# Mutating a minibinder against a Rieske domain

The target is a Rieske domain-containing protein from Actinomycetota: MTGVRACVLSDLADGAALRVEIDGRPVALVRLGDRVHAIDDTCSHADVSLAEGDVDVDECALECWKHGSLFDLETGEALTLPAIKPVAVHAVSLEADEVFVTLAGSATSTEGPGACWEGIA

The starting design is a 70-residue minibinder: SRRIRRYAYELAYYIYIQMEDETEELLNNPSLMERGFYNTSKQYLKKRGINLSPEALGREAKRYFLAFLQ

Co-folded model of the target and the binder:
Amino acid sequence: MTGVRACVLSDLADGAALRVEIDGRPVALVRLGDRVHAIDDTCSHADVSLAEGDVDVDECALECWKHGSLFDLETGEALTLPAIKPVAVHAVSLEADEVFVTLAGSATSTEGPGACWEGIA
Amino acid sequence: SRRIRRYAYELAYYIYIQMEDETEELLNNPSLMERGFYNTSKQYLKKRGINLSPEALGREAKRYFLAFLQ
């Protein structure tokens, strides 16, 4: 088993964001279908929670509520101004109905990023 | 057009007042500035349902932003 147990998948609604704490670090989880993304929860421009913002499914991004900057869920890149610095992207694995997170820089992930959205057509 | 200039001025000013610490990094990275104004203009237009070119708005907003830095 890789990573820290973050939540039960059923507690994270499709299209929703959830703030969790992984080894003392706040992480924003975003569910898009059967795919879960994990990025740092702290906006790089303002010190506020990204999980409290809006999920933009079309852009595969999470919008900071304070100044409206979008952060790419796959790369962590700040897509829109005023933010310009990225946030870290963390590895996610799903085991049965549970979500596990491996913080960037802890264990080596050999899995590339998957599609932004994954689900039943 | 006058609509583009109005929206561009609004957008550029909003960015200008928010970007004190980030300004120098943008000035030193033209491609980052270009992508940032484009994406931000696209977001601005989408949220407001405005049918204008994100490229045109971004170009004008960048021009006003640089003028504010003067």

The site on the target has an acidic patch (Asp56, Asp58, Glu59 and Glu63) near Leu70, loops bearing His45 and His67, and a largely nonpolar loop from Ala78 to Lys85. The binder's first two helices meet the histidines and Leu81, Pro82 and Ile84. Its third helix hydrogen-bonds to the target's backbone and presents lysines to the acidic patch.

All structures and binding outcomes here are computed, not measured. Each mutant is built on the current lead, initially the starting design, and compared with it.

## M19A, Q43Y and K46R

All told, this variant is predicted to bind the target more weakly. Binder Met19 packs against target Pro82, which the short alanine only grazes. Tyr43 gives up the glutamine's hydrogen bond to the backbone of target Gly68. Arg46 adds a salt bridge to target Glu59, but binder Lys42 loses its own. The three effects cannot be separated here, and the starting design remains the lead.

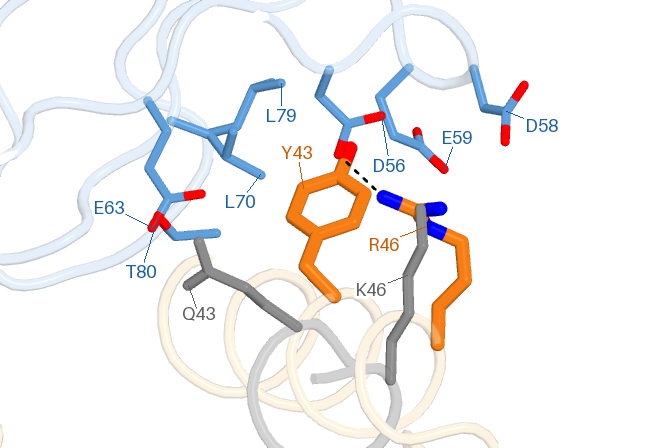
Q43Y and K46R near target Asp56, Asp58, Glu59 and Leu70, with old side chains gray, new ones orange and target residues blue. Throughout, dashed lines are the polar contacts of just the one model drawn; a bond that most other predictions lack is treated as absent in the text.

## Q43Y

Alone, Q43Y tightens the binder's predicted hold on the target. In place of the bond to Gly68, this third-helix residue now hydrogen-bonds to target Asp56 and Glu63 while packing against Glu63 and Leu70. Tyrosine plausibly suits the spot because its ring covers the leucine and its hydroxyl reaches the carboxylates. Binder Lys46 trades target Asp58 for Glu59, which binder Lys42 releases. This mutant becomes the current lead.

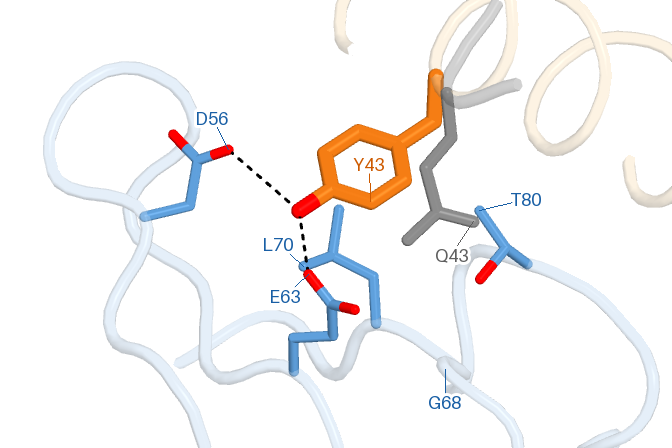
Q43Y with target Asp56, Glu63, Gly68 and Leu70.

## M19H

Introducing M19H sharply decreases predicted affinity. In the loop after the binder's first helix, histidine still touches target Pro82 and even hydrogen-bonds to its backbone. However, binder Gln18 loses its backbone hydrogen bond to target His45. A rigid, polar ring may fit here less easily than flexible methionine, disturbing its neighbor. Met19 stays.

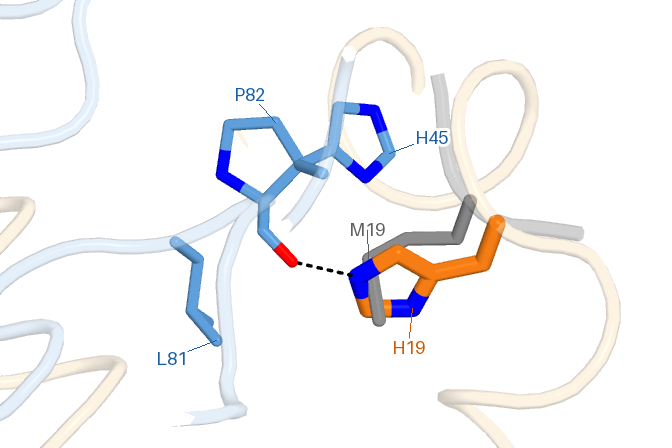
M19H beside target His45, Leu81 and Pro82.

## K46R

Relative to the current lead, K46R is expected to bind far worse. Arginine preserves the lysine's salt bridges to target Asp56 and Glu59, but binder Tyr43 loses its hydrogen bond to Asp56. The larger guanidinium group may crowd the tyrosine, so conserving charge need not conserve an interaction network. Lys46 is retained.

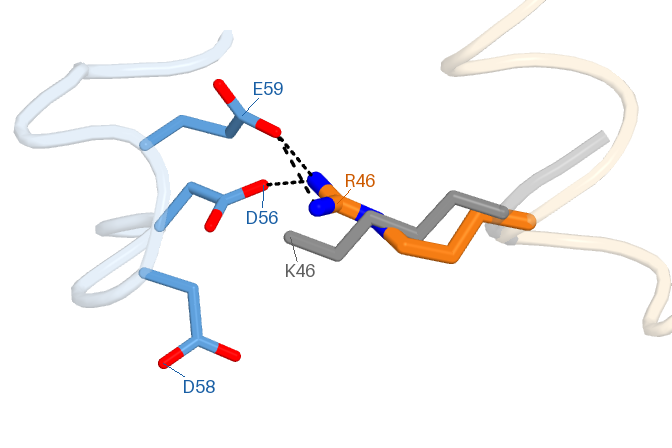
K46R facing target Asp56, Asp58 and Glu59.

## Y43F

In silico, Y43F looks like a major downgrade. Phenylalanine packs against target Leu70 and Thr80 but cannot hydrogen-bond to Asp56 or Glu63. Since only the hydroxyl is removed, that group probably accounts for much of the tyrosine's value. The lead keeps Tyr43.

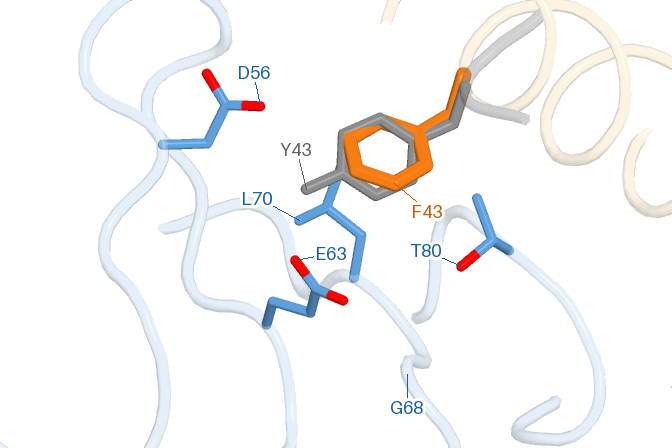
Y43F with target Asp56, Glu63, Leu70 and Thr80.

## Q18N, G36Q and K42R

In terms of predicted binding, this mutant is an improvement over the current lead. Binder Asn18 retains the glutamine's contacts with target His45, His67 and Pro82. On the third helix, where glycine scarcely reaches the target, Gln36 hydrogen-bonds to the backbone of Ala78 and Ala83 and packs against Leu81. Arg42 forms a salt bridge to target Glu59, whereas the lysine has no stable partner. Binder Met19 also gains contact with Leu81. No single mutation can claim the gain, and all three enter the current lead.

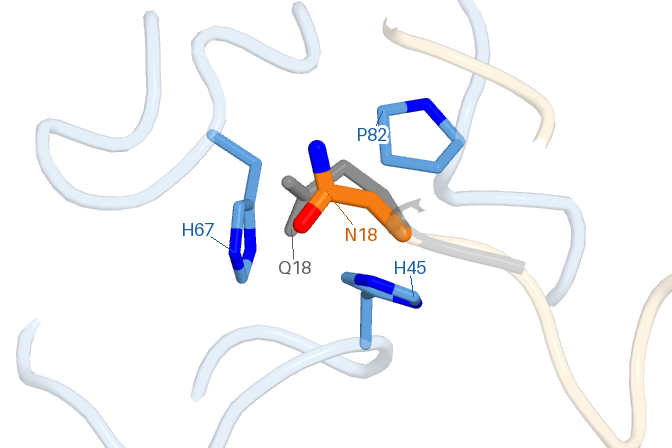
Q18N beside target His45, His67 and Pro82.

## Y14L, E25L and K47M

This variant is predicted to bind much more weakly. Binder Tyr14 loses its hydrogen bond to the backbone of target His67, and Lys47 its salt bridge to Glu63; neither replacement finds a lasting contact. Leu25 packs against target Ile84 and Lys85 but cannot pair with the lysine's charge as glutamate does. The combined loss of polar interactions is a likely cause, and the mutant is set aside.

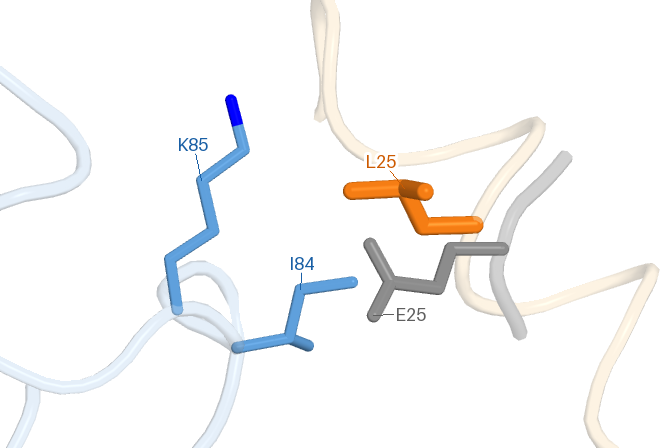
E25L next to target Ile84 and Lys85.

## F37E

F37E loosens the modelled hold on the target. Phe37, on the binder's third helix, packs against target Leu81, while glutamate makes no consistent contact. Binder Gln36 also shifts a backbone hydrogen bond from target Ala83 to Leu81. A carboxylate is presumably a poor substitute for a ring beside a leucine, and Phe37 stays.

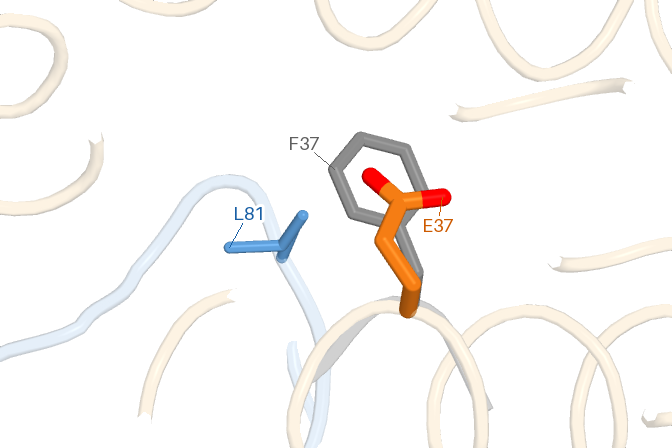
F37E near target Leu81.

## I15Y, E25K and L26I

Introducing these mutations greatly decreases predicted affinity. Binder Tyr15 extends the isoleucine's packing from target Leu81 to Pro82, but Ile26 loses Leu81 and keeps only Ile84. Lys25 sets a positive charge near target Lys85, whose salt bridge passes to binder Glu22. Repulsion and thinner packing may both contribute. The lead is unchanged.

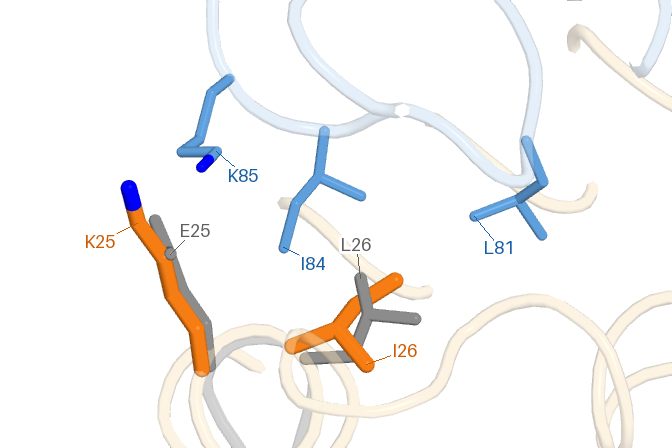
E25K and L26I with target Leu81, Ile84 and Lys85.

## N18Q, M19A and Y43Q

Relative to the current lead, this mutant is expected to bind worse. Binder Gln18 makes the same contacts as asparagine, but Ala19 withdraws from target Leu81 and Pro82. Gln43 still touches target Leu70 and Thr80, without the tyrosine's hydrogen bonds to Asp56 and Glu63. Those losses agree with the earlier results at position 43, though the alanine may share responsibility. None is carried forward.

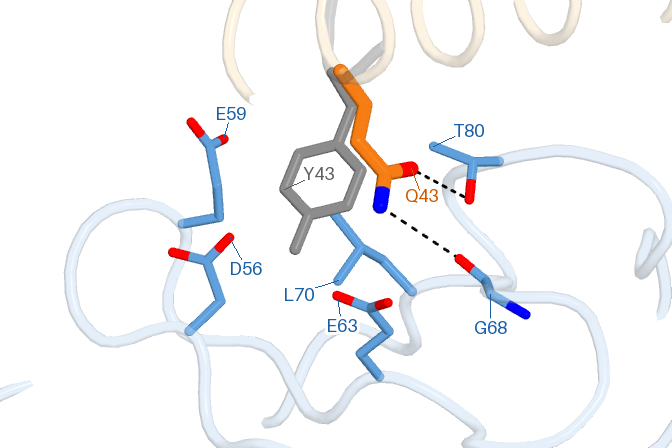
Y43Q with target Asp56, Glu59, Glu63 and Leu70.

## T40I

In silico, T40I looks like a large downgrade. Binder Thr40 packs against target Thr80 and hydrogen-bonds to the backbone of Leu81. Isoleucine touches both but has no hydroxyl, and probably leaves a backbone polar group covered and unpaired. Even a nonpolar loop has a polar main chain. Thr40 is kept.

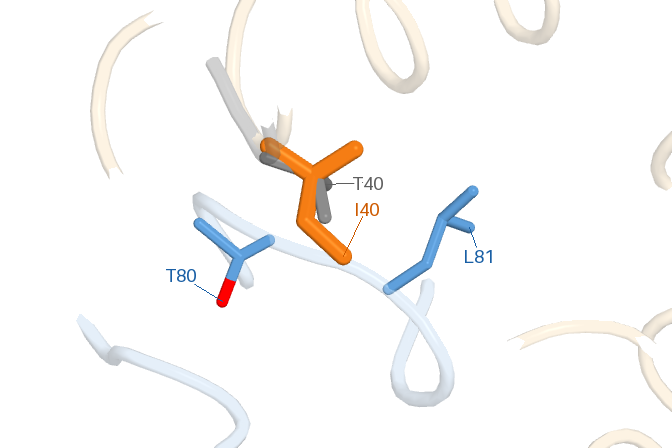
T40I against target Thr80 and Leu81.

## Q36D

For predicted binding, Q36D is a step backward. Aspartate keeps contact with target Leu81 but loses the backbone hydrogen bonds to Ala78 and Ala83. It is shorter than glutamine, charged and unable to donate a side-chain hydrogen bond, any of which could matter. The binder retains Gln36.

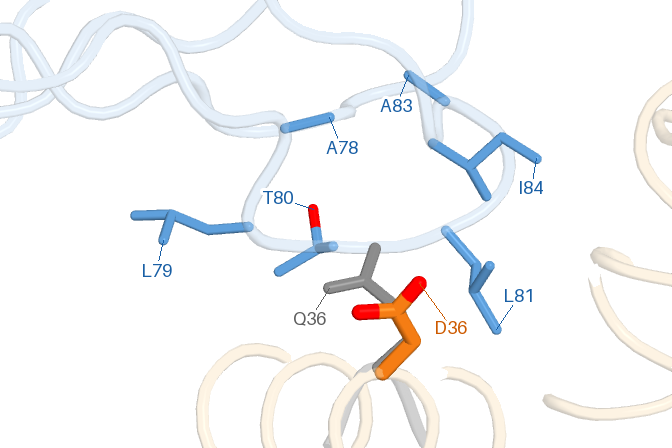
Q36D beside target Ala78, Leu81 and Ala83.

## E22Q

All told, the E22Q variant is predicted to bind about as well as the current lead. This second-helix residue exchanges a hydrogen bond to target His45 for one to the backbone of Pro82 and still packs against Ile84, while binder Met19 slips off Leu81. The charge appears dispensable, but with nothing gained, Glu22 stays.

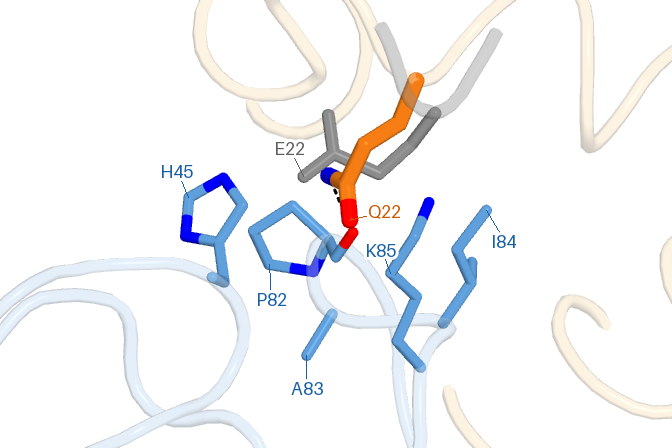
E22Q among target His45, Pro82 and Ile84.

## R42F

R42F leaves the predicted hold on the target looser. Phenylalanine forfeits the salt bridge to target Glu59 and finds no steady replacement. Next door, binder Tyr43 loses its hydrogen bonds to Asp56 and Glu63, suggesting that position 42 also influences how the tyrosine sits. Arg42 remains.

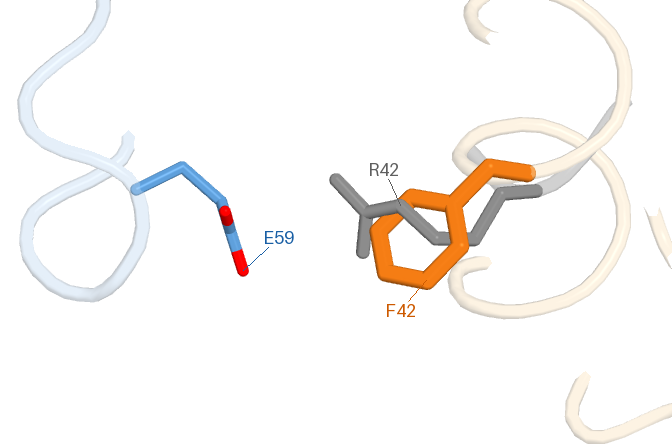
R42F near target Glu59.

## Y14E, E25V and F37W

These mutations leave predicted affinity essentially unchanged. Binder Glu14 loses the bond to target His67, and Val25 keeps Ile84 but not the salt bridge to Lys85. Trp37 packs against target Leu81 as phenylalanine does. Either the lost interactions matter little or the larger ring compensates; the contacts do not say which. The current lead stands.

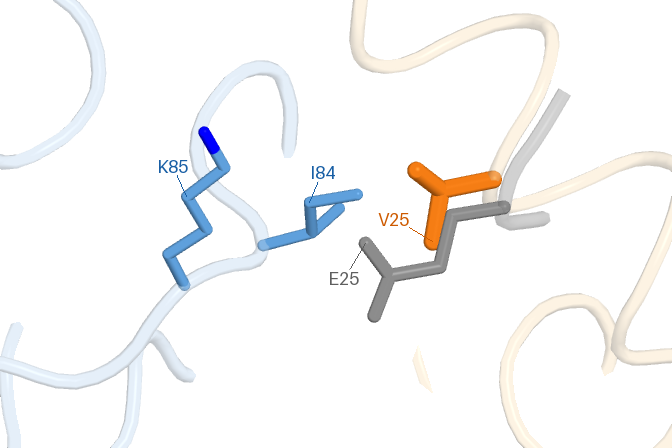
E25V next to target Ile84 and Lys85.

## I15Y, Q36F and Y43H

Relative to the current lead, this mutant is expected to bind about the same. Binder Phe36 replaces backbone hydrogen bonds with broad packing over target residues 78 to 81 and Ile84. His43 keeps a hydrogen bond to Glu63 but not Asp56, and Tyr15 adds Pro82. Elsewhere, binder Arg35 and Asn39 reach the target's C-terminal tail, while Tyr14, Asn18 and Leu26 each lose contact with a target partner. Gains and losses seem to cancel, and the mutations are not adopted.

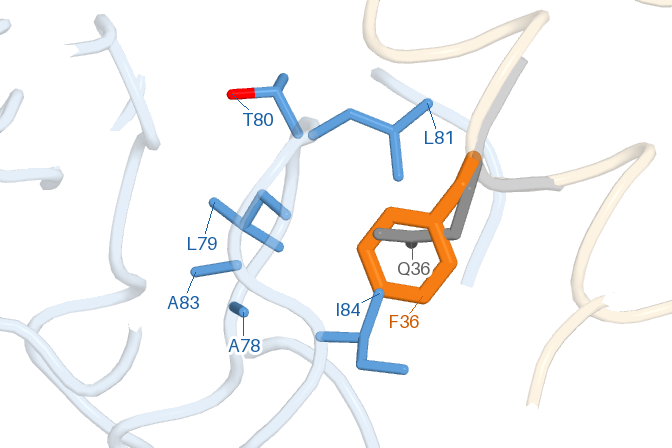
Q36F along target Ala78 to Leu81 and Ile84, with the old binder laid onto the new pose.

## F37M, T40S and R42Q

In silico, this combination looks like a downgrade. Binder Met37 still packs against target Leu81. Ser40 keeps the backbone hydrogen bond to Leu81 but, lacking threonine's methyl group, loses Thr80. Gln42 gives up the salt bridge to Glu59, and binder Tyr43 again loses Asp56. This echoes R42F, although the cause is not isolated. The lead is retained.

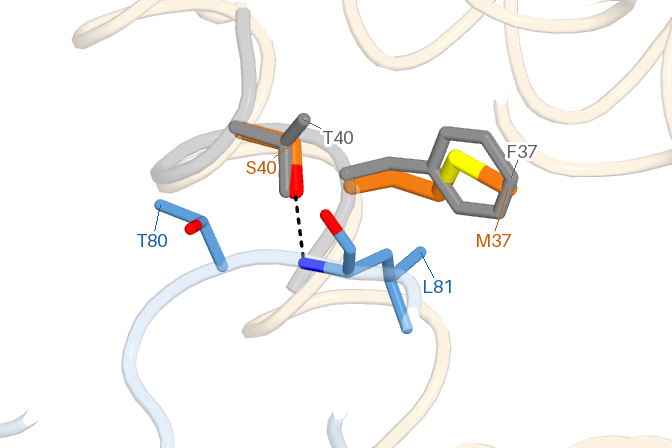
T40S and F37M with target Thr80 and Leu81.

## The final design

The best design carries Q18N, G36Q, K42R and Q43Y. It is predicted to bind far better than the starting design, with a confidently modelled interface.

Its sequence is: SRRIRRYAYELAYYIYINMEDETEELLNNPSLMERQFYNTSRYYLKKRGINLSPEALGREAKRYFLAFLQ

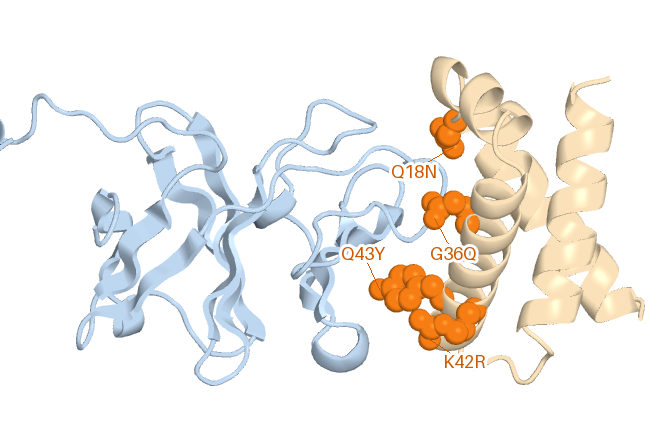
The final complex, with the target pale blue, the binder pale orange and side chains that differ from the start as orange spheres.

## What this target wants

At the target's acidic patch, the predictions favor tyrosine at binder position 43, offering a ring to Leu70 and a hydroxyl to Asp56 and Glu63. They favor positive neighbors, specifically arginine at 42 and lysine at 46, with Lys47 also pairing with Glu63.

Along the loop around target Leu81, they favor nonpolar packing combined with hydrogen bonds to the backbone. Binder Met19 and Phe37 supply packing, alongside Ile15 and Leu26, while Thr40 and Gln36 supply both. Phenylalanine at 36 and histidine at 43 are tolerated in one combination. Near the target's histidines, asparagine and glutamine make the same contacts at 18, and position 22 accepts glutamate or glutamine. Positions 14 and 25 can change without a net penalty in at least one setting.

The predictions argue against removing the hydroxyl at 40 or 43, placing acids at 36 or 37, and using histidine at 19, phenylalanine at 42 or arginine at 46.